The target was a 119-residue mammalian sequence, possibly one domain of a larger protein, annotated as highly similar to ankyrin repeat domain-containing protein 10. Its site combined helices and loops, with a run of aromatic side chains flanked by charged ones. The binder was a 126-residue nanobody, numbered sequentially rather than by an antibody scheme. All structures and binding effects here were computed, and only experiments could confirm them.

Target sequence: MSAAGAGAGVEAGFSSEELLSLRFPLHRACRDGDLATLCSLLQQTPHAHLASEDSFYGWTPVHWAAHFGKLECLVQLVRAGATLNVSTTRYAQTPAHIAAFGGHPQCLVWLIQAGMASA

Starting nanobody: QVQLVESGGGLVQAGDSLRLSCAASGRTFSTKAMAWFRQAPGKEREFVAAITMSSGSTYYADSVRGRFTISKDNAKNTVNLRMNSLKSEDTAIYYCAASDGVDPRYIEEAIMYSYWGQGTQVTVSS

Structure prediction before any mutation:
Amino acid sequence: MSAAGAGAGVEAGFSSEELLSLRFPLHRACRDGDLATLCSLLQQTPHAHLASEDSFYGWTPVHWAAHFGKLECLVQLVRAGATLNVSTTRYAQTPAHIAAFGGHPQCLVWLIQAGMASA
Amino acid sequence: QVQLVESGGGLVQAGDSLRLSCAASGRTFSTKAMAWFRQAPGKEREFVAAITMSSGSTYYADSVRGRFTISKDNAKNTVNLRMNSLKSEDTAIYYCAASDGVDPRYIEEAIMYSYWGQGTQVTVSS
Repeated sequence: MSAAGAGAGVEAGFSSEELLSLRFPLHRACRDGDLATLCSLLQQTPHAHLASEDSFYGWTPVHWAAHFGKLECLVQLVRAGATLNVSTTRYAQTPAHIAAFGGHPQCLVWLIQAGMASA
Repeated sequence: QVQLVESGGGLVQAGDSLRLSCAASGRTFSTKAMAWFRQAPGKEREFVAAITMSSGSTYYADSVRGRFTISKDNAKNTVNLRMNSLKSEDTAIYYCAASDGVDPRYIEEAIMYSYWGQGTQVTVSS
């Protein structure tokens, strides 16, 4: 079972959507392209938490924004200090890999260009 | 920015067939996958079926495989679920969902879907 634990109700008493909302609101805002919520959360988020991995796939907020093609969220994460070239602990996936998997060439190009400029 | 409206639910007898439709509006051109989930009283929402918008690949939960068929109608901007050989266990609220990302490894995961309809009730009586 590929991502066997992610959607199976791994945490007792919470659905996966409830857990995403309660424990990973930054990641959820990036999935949804909810820029207003993202910016509000970023004002409250310590820099060290910008690279927090979720418990489902080990994705950071940048990975979620990349997978779902949310370019404006990617821009705001970088402005807040997120590292673009972060590989997940699980599977060593970069944001560029995830943008390609999600079918978002514009995010892929942006990530490559922004990574070159910030590297 | 994608709005989803389900229709076609109702009360039917075991063994009957039913067709659900999901009409999508808004920025639907960015949508990579659409799916049906269901939630029975007292149970967690569970995956039913999904279809990728570009390739038309289909995915089914084991409990419905061979009985349900998901399809899309690009001309009407709809996704349909044809449900044959209905059982009392199929009684649930059926939700249409859409995602701006697609990865076959995670296509059955509800957290991959940003847009959800309000649901349509399907009740299968014995």

The nanobody initially engaged the target mostly through CDR3, the loop in which edits fell unless otherwise noted. Its Tyr106, Ile111 and Met112 lay against the target's aromatics, Asp100 formed a salt bridge with target Lys70, and Ser114 hydrogen-bonded to target Arg31 and Asp32. Each step was compared with the baseline, the best design up to that point.

Step 1, Val102Glu + Arg105Pro, was disfavored by the calculation and set aside. Glutamate grazed target His67, Phe101 and Gly102 just as valine had, bringing a charge without gaining a partner. Proline gave up arginine's light contacts, including those with target Gln93 and Phe101, and may also have constrained the loop.

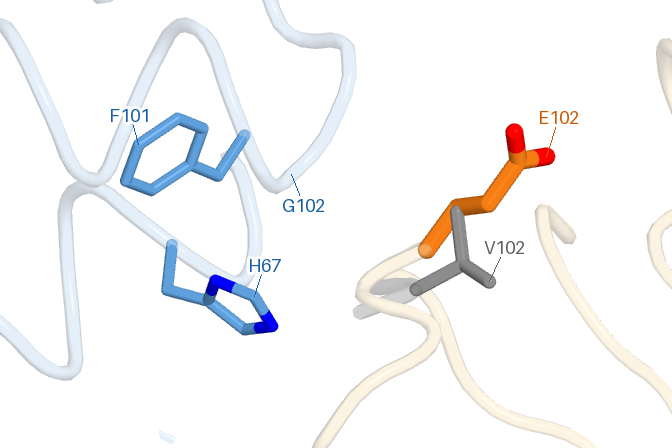
Val102Glu beside target His67, Phe101 and Gly102, with the old side chain gray, the new one orange and target residues blue. Here and below, any dashes link polar atoms that lie close in one sampled model; the text goes by what most predictions agree on, which may be fewer bonds.

Step 2, Asp103Val + Tyr115Asp, was predicted to destabilize the complex greatly and was dropped. Valine kept aspartate's contact with target His67, but Asp115 lost tyrosine's faint touch on target Lys70. Neighboring Ser114 also lost both hydrogen bonds, suggesting that the end of the loop had shifted.

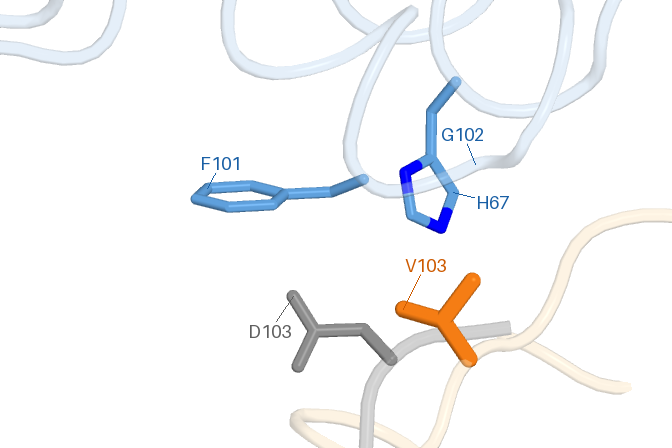
Asp103Val near target His67, Phe101 and Gly102.

The calculation strongly disfavored step 3, Ser99Asp + Gly101Arg, and the baseline stood. The variant could not be placed reliably on the target. Ser99 had skimmed target Phe68, while Gly101 lay close to target His67, Phe68, Gly102 and His104, where larger, charged side chains may not have fitted.

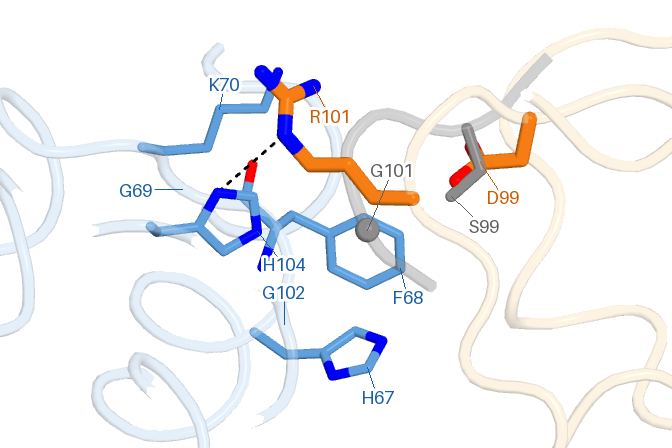
Ser99Asp + Gly101Arg near target His67, Phe68, Lys70 and His104.

Step 4, Gly101Phe + Tyr106Arg, was also heavily disfavored and discarded, with no dependable binding geometry. It put a ring where glycine had no side chain and removed the tyrosine that had rested on target Tyr57 and Trp59. Crowding at 101 was again plausible, although the arginine could have contributed.

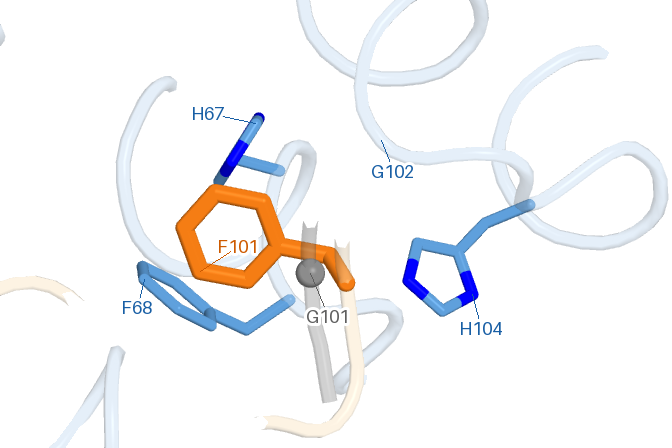
Gly101Phe, overlaid on the baseline pose, near target His67, Phe68 and His104.

Step 5, Asp100Ala + Ile111Arg, was predicted to destabilize the complex and was not kept. Alanine retained the backbone hydrogen bond to target His104 and touched target Phe68, but lost the Lys70 salt bridge. Arginine hydrogen-bonded to target Tyr57, yet abandoned isoleucine's contacts with target Ser16, Leu20 and Trp64, probably a poor trade on this largely nonpolar patch.

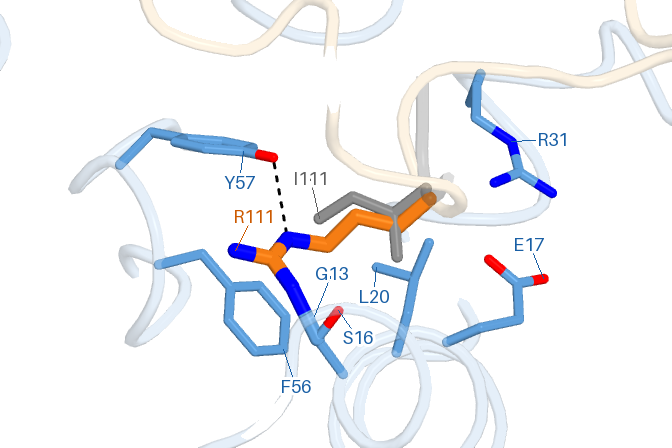
Ile111Arg among target Ser16, Leu20, Arg31, Phe56 and Tyr57.

Step 6, Glu109Asp + Ser114Ala, was favored by the calculation and became the baseline. Glutamate had leaned on target Ala6, whereas the shorter aspartate hydrogen-bonded to target Tyr57. Alanine replaced serine's hydrogen bonds with close packing against target Arg31 and Asp32. Elsewhere, the binder's Lys32 and Asp100 gained contacts with target Gly103 and Phe68, respectively, and Ile111 left target Trp64. The new hydrogen bond may have helped, but neither edit was tested alone.

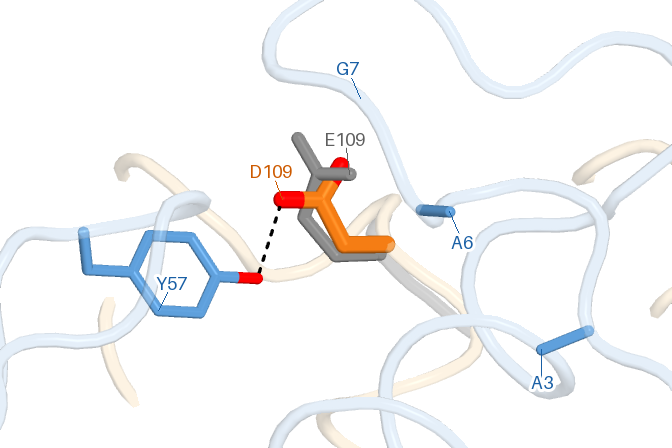
Glu109Asp with target Ala6 and Tyr57.

For step 7, Asp100Thr + Tyr113Glu, the prediction was severe destabilization, so the baseline remained. No credible pose emerged. Threonine could not reproduce the salt bridge to target Lys70, and glutamate replaced a ring that had only brushed target Arg31, so that ring may have had a role beyond direct contact.

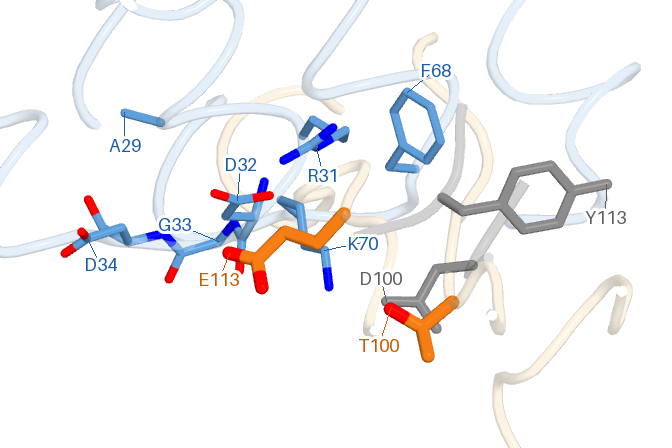
Asp100Thr + Tyr113Glu, overlaid on the baseline pose, near target Arg31, Asp32, Phe68 and Lys70.

Step 8, Ile111Asp + Ala114Asp, was strongly disfavored and rejected, its placement uncertain. Isoleucine had covered target Leu20, Phe56 and Tyr57 beside Glu17, and alanine had sat against target Arg31 and Asp32. Each new carboxylate would probably have had to shed water next to an acidic target residue.

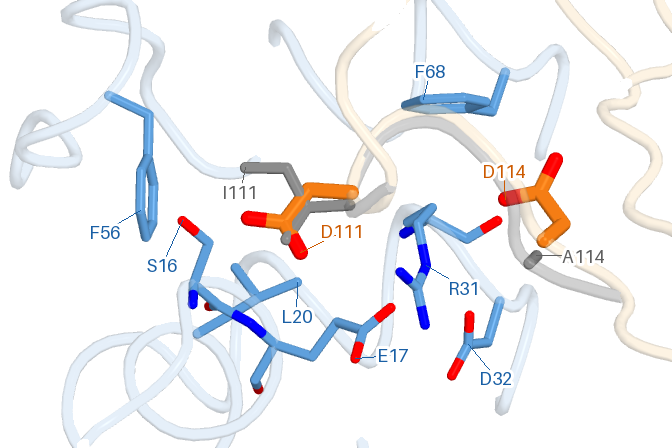
Ile111Asp + Ala114Asp, overlaid on the baseline pose, near target Glu17, Leu20, Arg31 and Asp32.

Step 9, Gly101Tyr + Val102Tyr, was predicted to destabilize the complex sharply and went no further. The baseline's Val102 backbone had hydrogen-bonded to target His67, but the variant had no trustworthy pose. All three bulky replacements for Gly101 had now shared this result, consistent with a tight space, though each came with another edit.

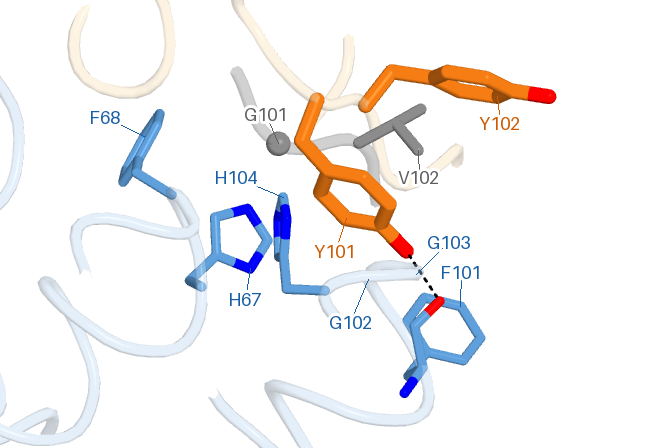
Gly101Tyr + Val102Tyr near target His67, Phe68, Phe101 and His104.

Step 10, Tyr106Asn + Ala110Val, was predicted to stabilize the complex and was carried forward. Asparagine stayed against target Tyr57 while giving up Trp59, showing that a ring was not required at 106. Alanine had scarcely reached target Arg31, whereas valine packed against target Glu17, plausibly along its side-chain carbons. The binder's Lys32 lost its packing against target Gly103.

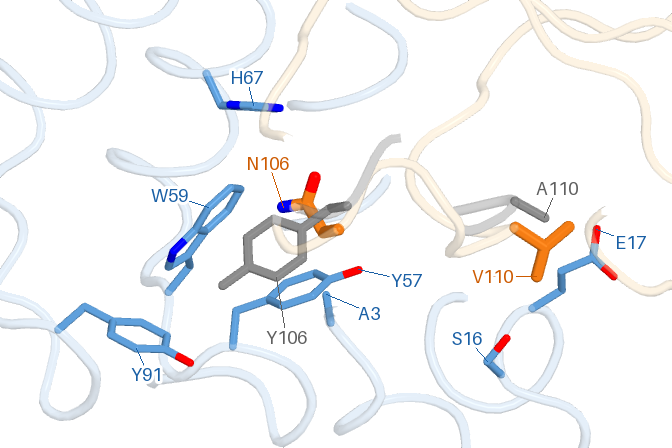
Tyr106Asn + Ala110Val with target Glu17, Tyr57 and Trp59.

The calculation weighed heavily against step 11, Asp103Gly + Tyr113Ser, which was dropped with its pose unresolved. Asp103 had only skimmed target His67 and Phe101, and Tyr113 target Arg31. Such faint contacts did not explain the result; removing both side chains' bulk may have loosened the loop.

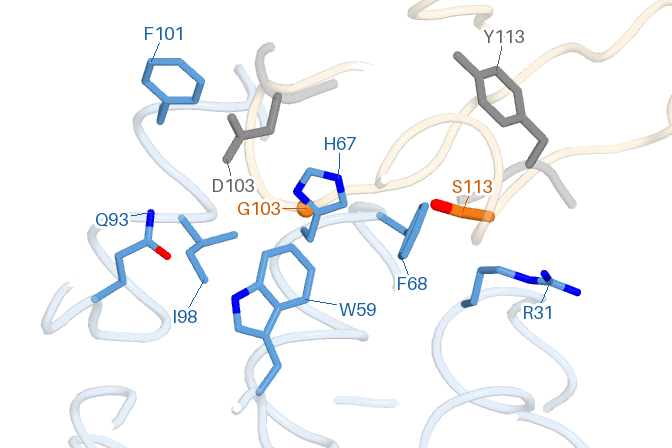
Asp103Gly + Tyr113Ser, overlaid on the baseline pose, near target Arg31, His67 and Phe101.

Step 12, Pro104Ile + Ile111Met, was strongly disfavored and left the baseline in place. Proline's contact with target Phe101 disappeared. Methionine preserved most of isoleucine's contacts, including the backbone hydrogen bond to target Arg31, but both it and Val110 lost target Glu17. Replacing a rigid proline and a branched side chain may have made the loop harder to hold in position.

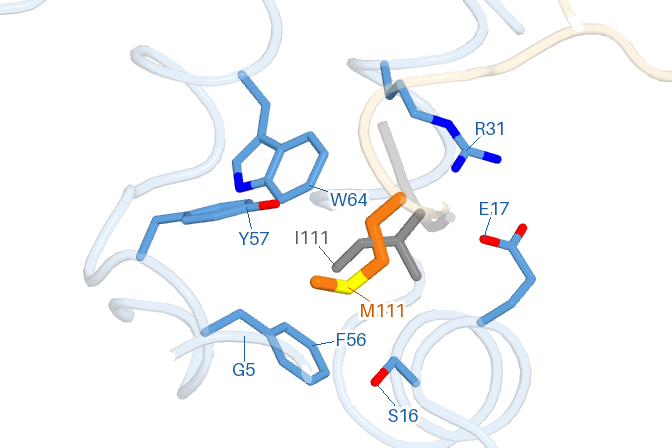
Ile111Met among target Ser16, Glu17, Arg31, Phe56 and Tyr57.

A large destabilization was predicted for step 13, Val110Tyr + Ala114Trp, and it was discarded. The binder no longer docked convincingly. Valine and alanine had already reached target Glu17 and Arg31, respectively, so there was probably too little room for large rings at one or both positions.

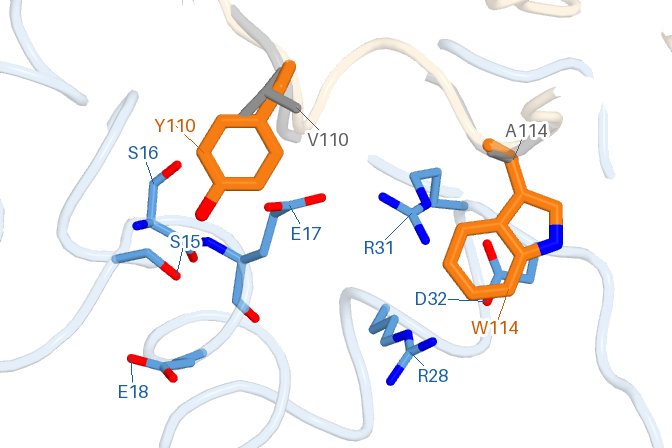
Val110Tyr + Ala114Trp, overlaid on the baseline pose, near target Glu17, Arg31 and Asp32.

Step 14, Arg105His + Tyr113Trp, left predicted stability essentially unchanged and was not adopted. Histidine lost a marginal contact with target Gln93, while tryptophan brushed target Arg31 as tyrosine had. Arginine thus seemed dispensable at 105, and another aromatic appeared acceptable at 113.

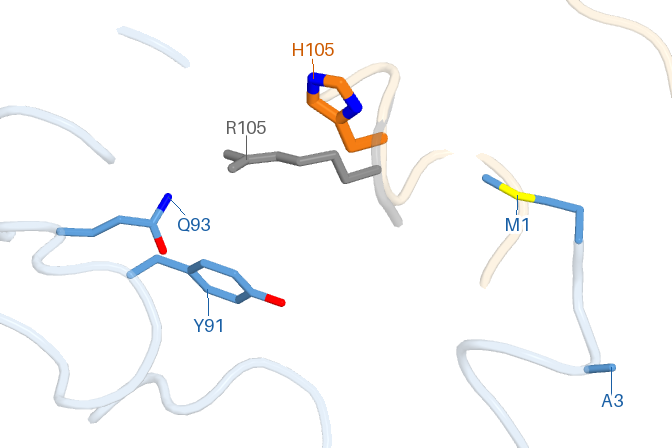
Arg105His near target Tyr91 and Gln93.

The calculation favored step 15, Met53Leu + Asp100Ser, which became the baseline. Position 53, in CDR2, made no persistent target contact with either side chain. Serine gave up the salt bridge to target Lys70 but hydrogen-bonded to the backbone of target Phe68, keeping its own backbone bond to target His104. A small hydroxyl may have suited this spot better than a carboxylate, although an indirect contribution from leucine could not be excluded.

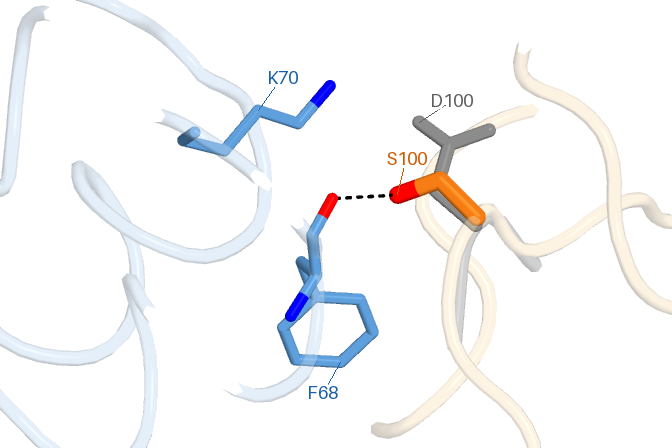
Asp100Ser with target Phe68 and Lys70.

Step 16, Ser100Thr + Tyr113Leu, was predicted to destabilize the complex substantially and was rejected without a reliable pose. Threonine retained a hydroxyl, but its methyl may have crowded target Phe68, and leucine removed the ring beside target Arg31. Both trials of Thr100 also removed that ring, so the effects could not be separated.

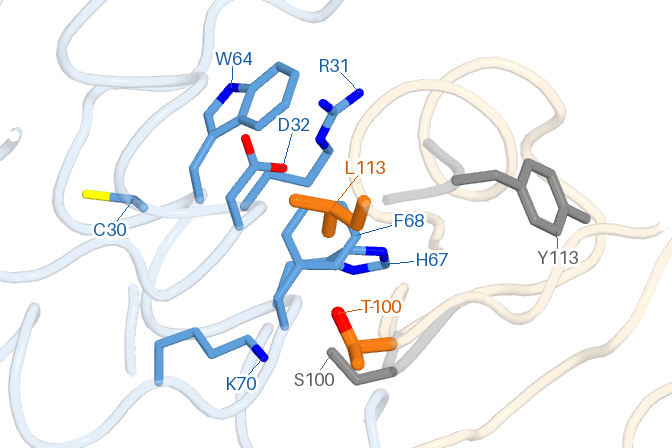
Ser100Thr + Tyr113Leu, overlaid on the baseline pose, near target Arg31, Phe68 and Lys70.

Step 17, Val110Ala + Ala114Ser, was disfavored, and both reversions were dropped. Alanine no longer reached target Glu17. Serine regained a hydrogen bond to target Asp32 but lost the packing against target Arg31, suggesting that nonpolar contact across these two positions was worth more than the restored bond.

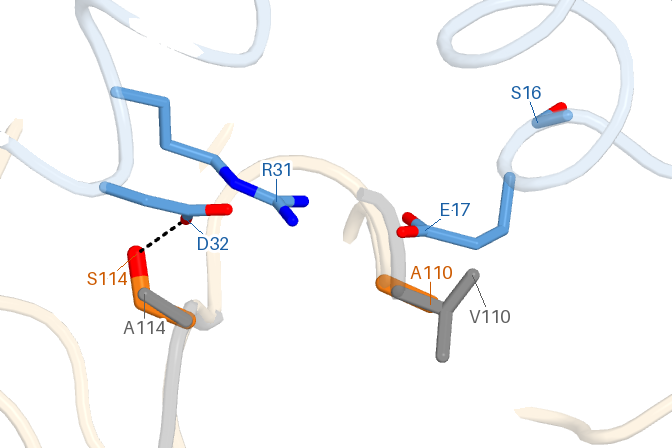
Val110Ala + Ala114Ser with target Glu17, Arg31 and Asp32.

Step 18, Val110Leu + Tyr113Asn, was strongly disfavored by the calculation and not retained. Its pose was indeterminate. Leucine may have been too long for valine's place against target Glu17, but the loss of the ring near target Arg31 was an equally plausible cause, since every nonaromatic residue at 113 had accompanied the same outcome.

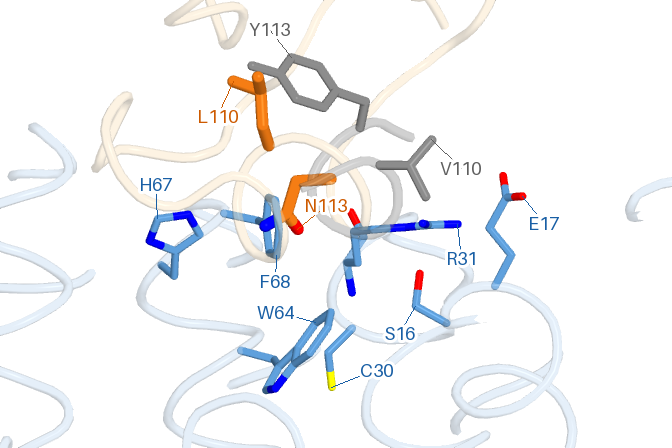
Val110Leu + Tyr113Asn, overlaid on the baseline pose, near target Ser16, Glu17 and Arg31.

The best design was the one from step 15, carrying Met53Leu + Asp100Ser + Tyr106Asn + Glu109Asp + Ala110Val + Ser114Ala. The calculation favored it greatly over the start and modelled its interface with confidence. That model also showed a salt bridge from framework Arg45 to target Glu17 and a hydrogen bond from Tyr115 to target Lys70.

Final nanobody: QVQLVESGGGLVQAGDSLRLSCAASGRTFSTKAMAWFRQAPGKEREFVAAITLSSGSTYYADSVRGRFTISKDNAKNTVNLRMNSLKSEDTAIYYCAASSGVDPRNIEDVIMYAYWGQGTQVTVSS

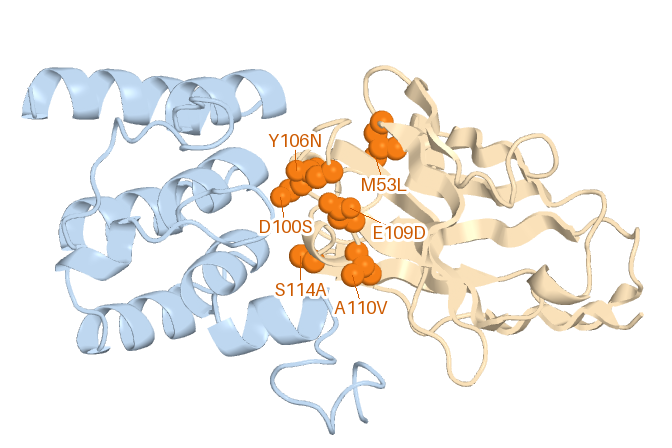
The whole final complex, with the target pale blue, the binder pale orange and side chains that differ from the start as orange spheres.

Overall, the predictions favored a nonpolar center, with binder Ile111 on target Leu20, Phe56 and Tyr57, and Met112, which was never varied, on target Tyr57, Trp64 and Phe68. Around it they favored compact side chains: valine at 110 against target Glu17, alanine at 114 against target Arg31 and Asp32, asparagine at 106 and aspartate at 109 beside target Tyr57, and serine at 100 bonding to the target backbone. CDR1 Lys32 held the edge at target Gly103 and His104. Designs that kept Gly101, Asp103, Pro104, Tyr115 and an aromatic at 113 were preferred, despite their modest contacts. The changes to avoid, with the caveat that every edit was tested in a pair, were bulk at 101 or 114, anything larger than valine at 110, charge at 111, and loss of the ring at 113.